# Replacements in a minibinder against a Xenorhabdus tail fiber assembly protein

The target was a tail fiber assembly protein from Xenorhabdus, possibly just one domain of it. Its site consisted mostly of proline-rich loops, with aspartates, tryptophans and an arginine among them.

Target sequence: MSKTYIYCANNEKCDPPCPGFWPVDERHHYPDTFPDTGVEVDEAVKQRFDGQWPSGKRLGCDEHGYPAWIDIPPPPPPTPEELQQRAESQKSSLRQQADIAIVPLQYAVDLQMETDSERAALTEWKRYCVLLNRVDCSTAPNIDWPKTP

Starting binder, 66 residues: SEREELLREIRNKHGPFVEMIVSKFGVSEDTDRVLEALERNPDRIPEEYRPGAERLKALLEKVRAQ

A model of the two together, with the target as the first chain:
Amino acid sequence: MSKTYIYCANNEKCDPPCPGFWPVDERHHYPDTFPDTGVEVDEAVKQRFDGQWPSGKRLGCDEHGYPAWIDIPPPPPPTPEELQQRAESQKSSLRQQADIAIVPLQYAVDLQMETDSERAALTEWKRYCVLLNRVDCSTAPNIDWPKTP
Amino acid sequence: SEREELLREIRNKHGPFVEMIVSKFGVSEDTDRVLEALERNPDRIPEEYRPGAERLKALLEKVRAQ
């Protein structure tokens, strides 16, 4: 005997409402979520649609309620304001990284305990911060980020 | 325990969506993996699922904190 499922494309007993296949002979396992509506499908149909979503698709239904792949619309492109906000966040993150690297190097130099390598690194991080501060985030996404040391 | 209550709530209210995430994103059913999938793939979540997905994420974060 092949196994039979109820397919429901938008089961409102679930949070969020979503598509799924519920085995008819195991209804007692789903007291809170077994759908009130749907269509019967066999194991072959379930296996066809129960795997990973194809690119750009989600599981939905046709006009008769049977499983079908539905297009997920692409997100709208980011606005200039969103691009600038992302750039400002990146600038802030890069500055924080630089400050973390600079503090111990500066202590070593201030105490005259630095190695030649530490002195060179401090100079490169300071140059990086000067260039980073000059970045104009209003030109996102066309930003020439300075190279991290 | 609070962890057991959280897992029960997830199973009872969000179980089918968790199964969909596991199956459709190809991740394990471990709560950490499901949470990671939701955190890393926001553009793969259709907008209509967003409010429920956020409620599930909050519960999964509480489970992770236990």

None of these binders was made or assayed, so all structures and outcomes are computed. Each mutant was built on the best design so far, called the parent. Replacements always refer to the binder.

## F17G and M20K

This mutant was predicted to bind far less tightly than the parent. In helix 1, Phe17 had rested on target Pro16, and Met20 on target Pro19 and Trp53. Stripping one nonpolar side chain and charging the other plausibly spoiled that patch, but no reliable pose emerged.

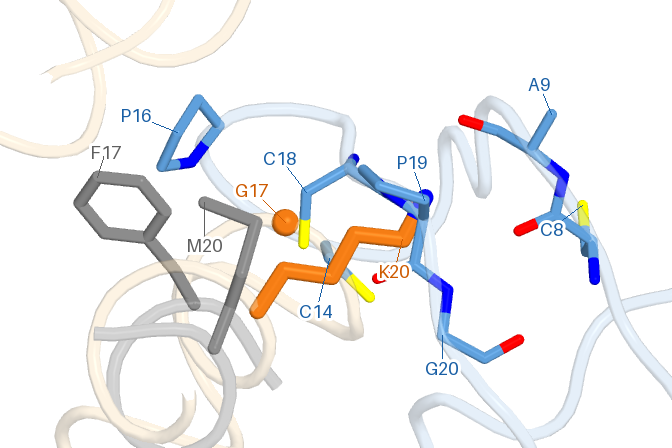
F17G and M20K on the parent's pose near target Pro16, Cys18 and Pro19, with old side chains gray, new ones orange and target residues blue. The close-ups each come from a single predicted structure, whose polar contacts are dashed; the description keeps to bonds found in a majority of the models.

## N12K and M20L

The binder with N12K and M20L was a stronger predicted hit and became the parent. Lys12, in helix 1, settled against target Asp32, which asparagine had only grazed. Leu20 kept methionine's contacts with target Pro19 and Trp53. Either charge complementarity or a less flexible hydrophobe could have helped.

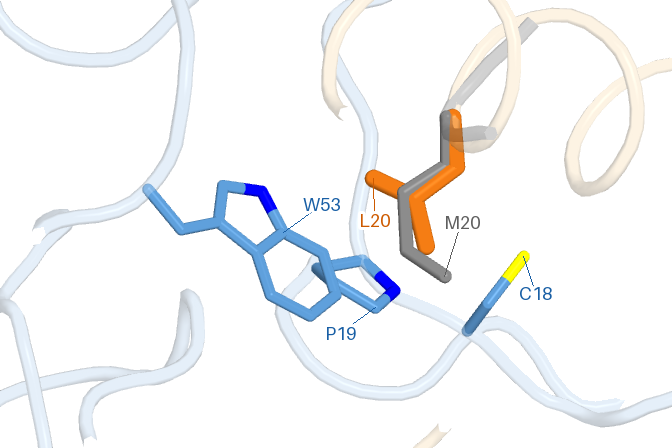
M20L beside target Cys18, Pro19 and Trp53.

## H14F and S23A

Under H14F and S23A, predicted affinity fell sharply. Both helix 1 residues had hydrogen-bonded to target backbone, His14 at Asp15 and Ser23 at Asp50 and Gly51. The nonpolar replacements lost those bonds, a likely cause, and Lys12 also left target Asp32.

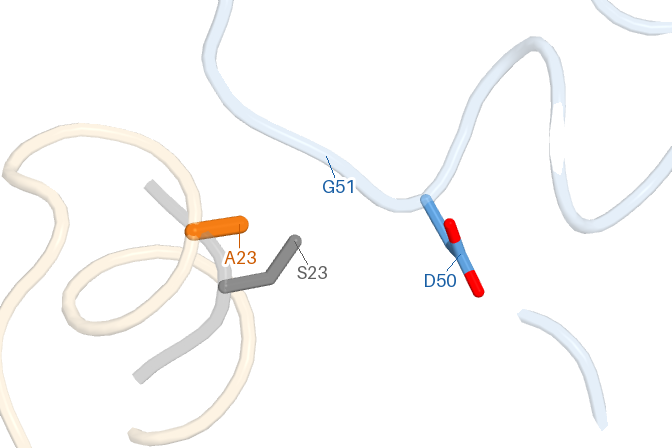
S23A beside target Asp50 and Gly51.

## S23R

S23R alone was predicted to be inconsequential, and the parent stayed. Arginine traded serine's hydrogen bonds for packing on target Asp50 and Gly51, a salt bridge to Asp50 and a backbone-to-backbone bond with target Gln52. The exchange was apparently about even.

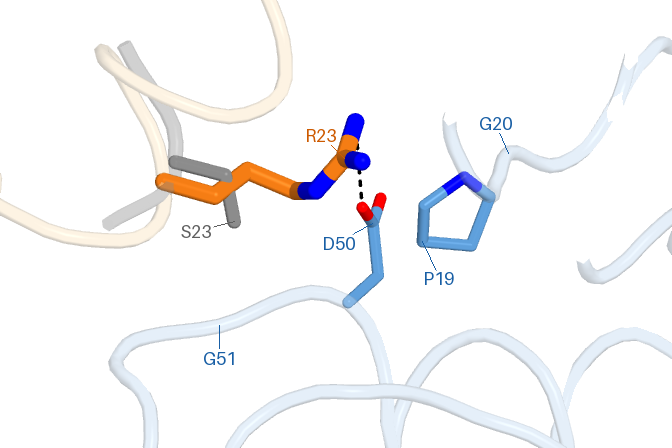
S23R near target Asp50 and Gly51.

## F17Y and G52E

With F17Y and G52E in place, the binder badly underperformed the parent in prediction. Phe17 had lain against target Pro16 and Cys18, while Gly52 in helix 3 skimmed target Asp15 and Pro16. A hydroxyl on a nonpolar patch or an acid near Asp15 could each be costly, though no dependable pose was available to check.

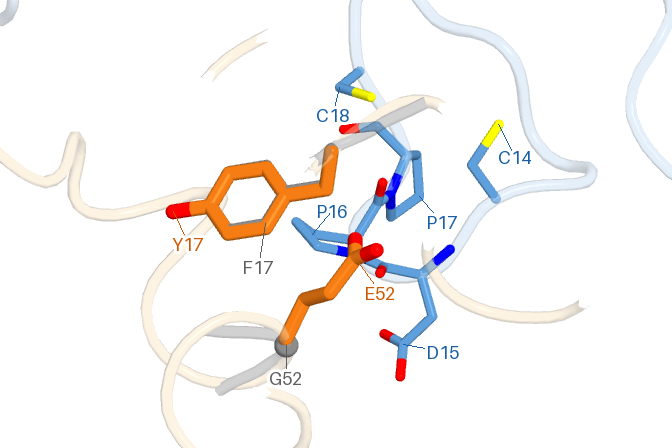
F17Y and G52E on the parent's pose near target Asp15, Pro16 and Cys18.

## K13N and K24W

With K13N and K24W applied, predicted binding was greatly reduced. Both sat in helix 1, where Asn13 kept the backbone bond to target Asp15 and Trp24 still lay on target Trp53. The contacts did not explain the drop.

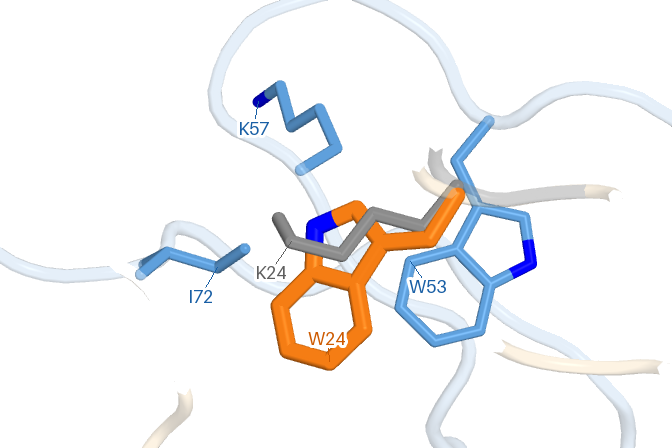
K24W near target Trp53, Lys57 and Ile72, with the parent laid onto the mutant's pose.

## F17L and E48M

The modelled complex with this mutant was much weaker than the parent's. Leucine removed the aromatic ring that met target Pro16 and Cys18, and methionine removed the helix 3 glutamate that formed a salt bridge with target Arg58. The pose was too uncertain to say more.

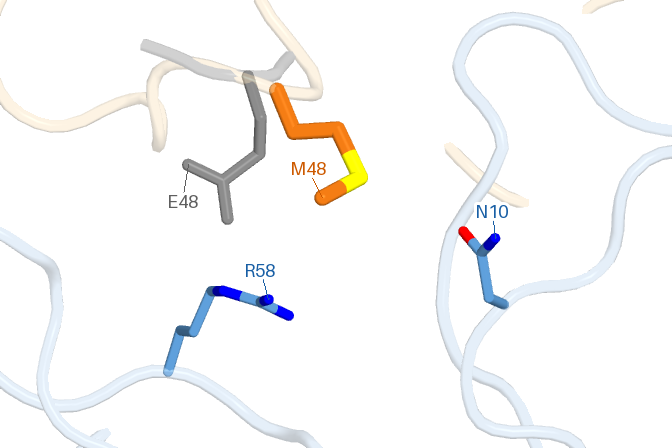
E48M on the parent's pose near target Asn10 and Arg58.

## K13Y and L20F

The binder with K13Y and L20F was a far weaker predicted hit, with no trustworthy pose. Lys13 had bonded to target Asp15 through its backbone, and Leu20 had fitted against target Pro19 and Trp53. A rigid ring may have been too bulky at 20, though Tyr13 could also have contributed.

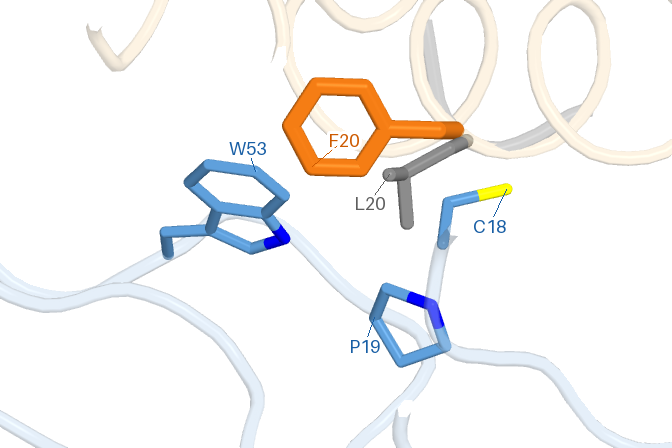
L20F on the parent's pose beside target Cys18, Pro19 and Trp53.

## K13E and P16A

Under K13E and P16A, computed affinity dropped steeply, and no convincing pose remained. Binder Pro16, in helix 1, had nestled against target Cys14, Trp22 and Thr33, which alanine would cover less well. Glu13 also put a negative charge near target Asp15.

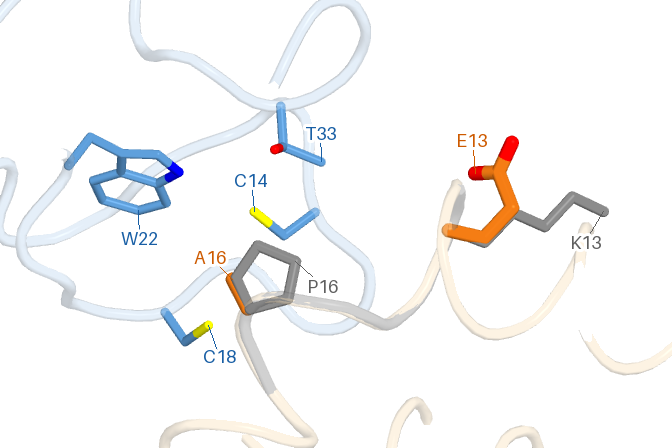
P16A and K13E on the parent's pose near target Cys14, Trp22 and Thr33.

## E47Y

E47Y was predicted to be beneficial and was carried forward. Glu47, in helix 3, had no lasting target contact, whereas tyrosine lay against target Pro75 and Pro76. Binder Tyr49 also gained contact with target Arg58. Aromatic faces pair well with proline rings, which probably explained the gain.

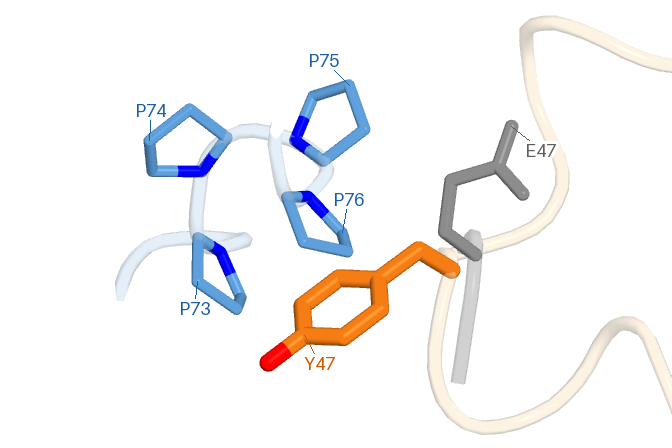
E47Y beside target Pro73 through Pro76.

## E19H and S23R

With E19H and S23R in place, the binder was predicted to outperform the parent and succeeded it. Glu19, in helix 1, had made no stable contact, but histidine touched and hydrogen-bonded to target Asp50. Arg23 formed a salt bridge to the same aspartate and kept a bond to its backbone, despite approaching positively charged target Lys46. Since S23R had been neutral in an earlier parent, His19 probably mattered, alone or together with arginine.

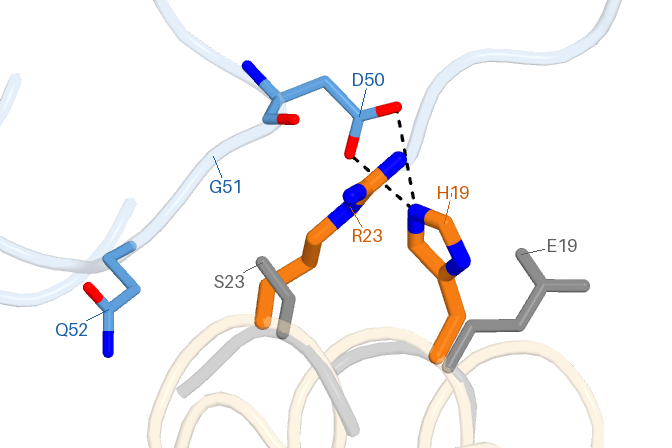
E19H and S23R around target Asp50, Gly51 and Gln52.

## P46W

With P46W applied, predicted binding was reduced. Pro46, in the loop before helix 3, had fitted among target Trp53, Arg58 and Ile72. Tryptophan lost Trp53, and target Arg58 lost its salt bridge with Glu48 and its contacts with Tyr49. The larger ring seemed to disturb its neighbours.

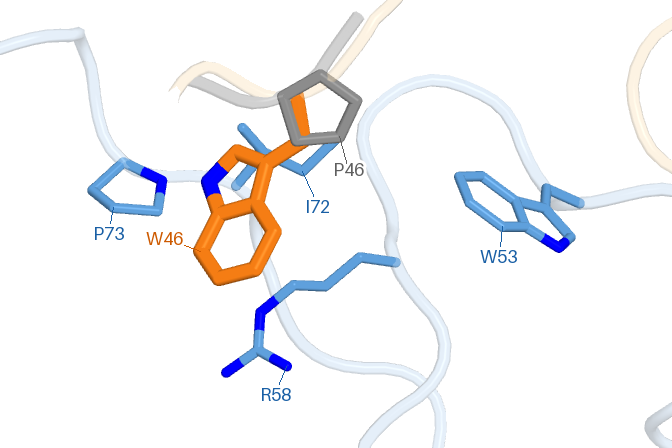
P46W near target Trp53, Arg58 and Ile72.

## Y49M and A53L

This mutant was expected to bind far less tightly than the parent. In helix 3, Tyr49 had spanned target Pro16, Cys18 and Arg58, hydrogen-bonding to the last. Methionine retained only Pro16, which Leu53, like alanine, merely brushed. Losing the tyrosine was the likelier cause, although His19 and Leu20 also shed contacts.

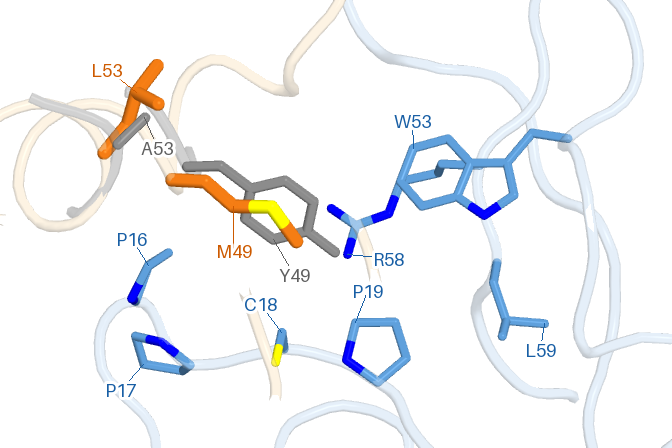
Y49M and A53L near target Pro16, Cys18 and Arg58.

## E48L and Y49F

The binder with E48L and Y49F was a weaker predicted hit. Both residues still touched target Arg58, and Phe49 added target Pro19, but the salt bridge and hydrogen bond to Arg58 were gone. Nonpolar contact apparently could not make up for them.

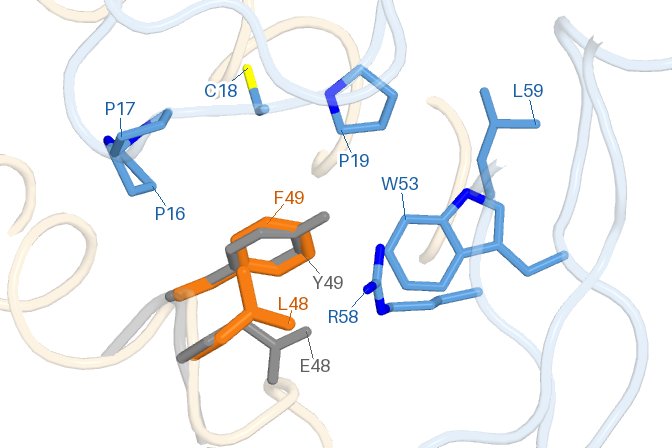
E48L and Y49F near target Cys18, Pro19 and Arg58.

## L20Y and E48A

Under L20Y and E48A, modelled affinity moved far downward. Tyr20 kept target Trp53 but lost Cys18 and Pro19, while Ala48 let go of target Arg58. Binder Pro46 also lost target Arg58 and Ile72, and Tyr49 its hydrogen bond. A poor fit at 20, the missing charge at 48, or both may have been responsible.

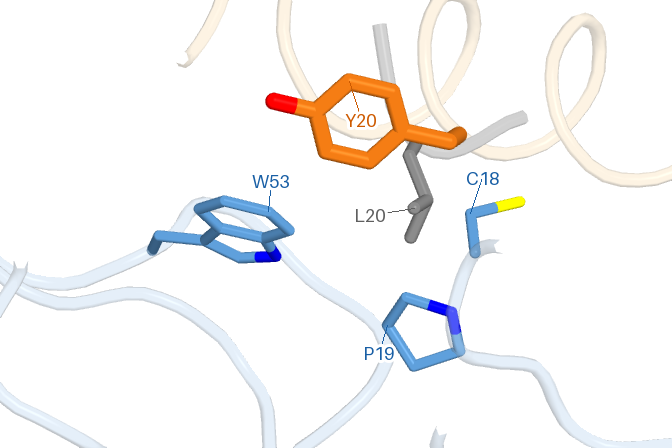
L20Y beside target Cys18, Pro19 and Trp53.

## H19L and K24W

H19L with K24W was predicted to be detrimental. Leu19 no longer held target Asp50, and Arg23 lost its bond to that residue's backbone. Trp24 simply took over lysine's contact with target Trp53. Weaker pairing with Asp50 was a plausible, though not isolated, cause.

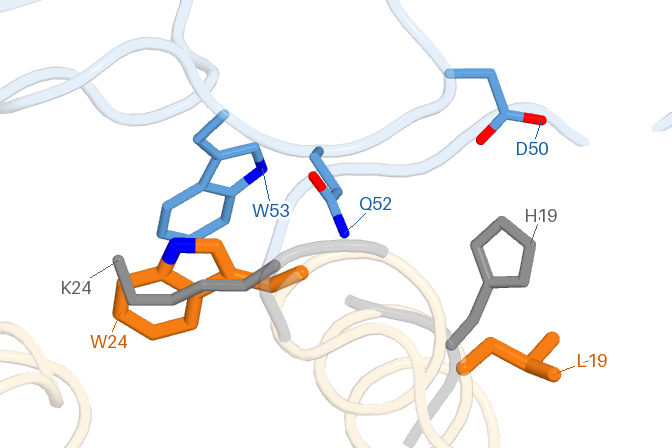
H19L and K24W near target Asp50, Gln52 and Trp53.

## K24F

With K24F in place, the binder fell short of the parent in prediction. Phenylalanine still touched target Trp53, and Arg23 gained a backbone bond there, but His19 lost its packing against target Asp50 and Leu20 against target Cys18. An aromatic at 24 may have shifted helix 1, which would also fit both K24W mutants.

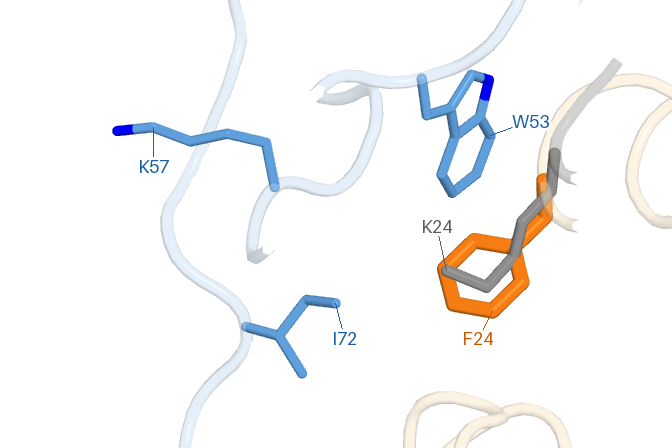
K24F near target Trp53, Lys57 and Ile72.

## F25Y and Y47W

With F25Y and Y47W applied, computed binding was reduced. Tyr25, in helix 1, lost phenylalanine's faint contact with target Gln52. Trp47 spread across target Pro73 through Pro76 and bonded to the Pro73 backbone, but Tyr49 lost its hydrogen bond to target Arg58. That loss may have outweighed the wider coverage, though F25Y could have contributed.

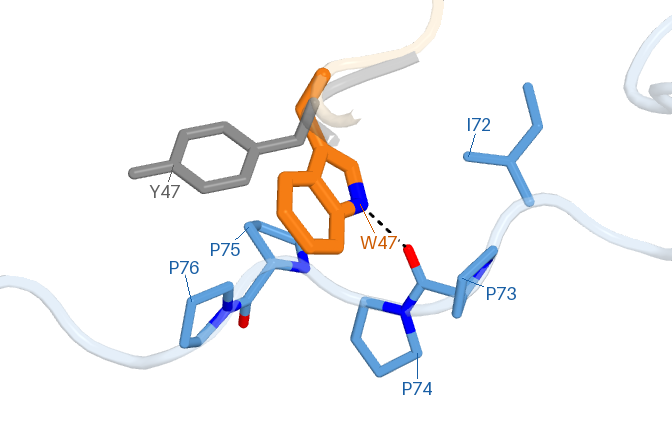
Y47W along target Ile72 through Pro76.

## The best design and what the target favored

The best design carried N12K, E19H, M20L, S23R and E47Y. It was predicted to bind far better than the starting binder, with a confidently modelled interface.

Final sequence: SEREELLREIRKKHGPFVHLIVRKFGVSEDTDRVLEALERNPDRIPYEYRPGAERLKALLEKVRAQ

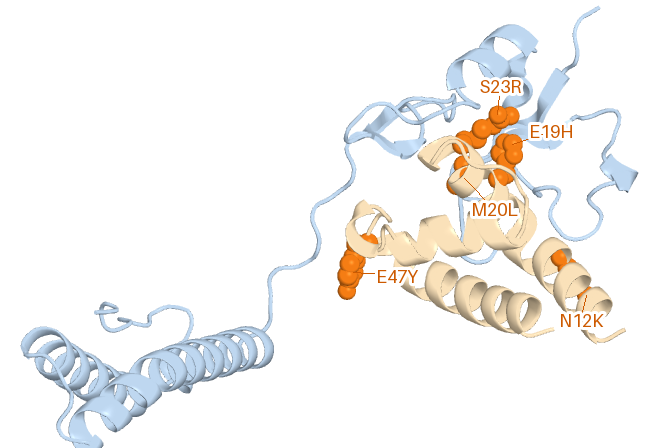
The final complex, with the target pale blue, the binder pale orange and side chains that differ from the start as orange spheres.

The predictions favored a snug nonpolar centre, with binder Pro16, Phe17, Leu20 and Pro46 covering the target's cysteines, prolines and tryptophans. Tyrosine at 47 against target Pro75 and Pro76 was the only gain traced to a single replacement.

Around that centre, they favored polar partners for the target's charges: Lys12 by Asp32, His14 and Arg55 at Asp15, His19 and Arg23 at Asp50, and Glu48 and Tyr49 at Arg58.

They disfavored tryptophan at 46 and phenylalanine at 24. On the less certain evidence of paired replacements, they also argued against aromatics at 20, changes to binder Lys13, Pro16 or Phe17, and nonpolar replacements for the residues bonding to target Asp15, Asp50 and Arg58.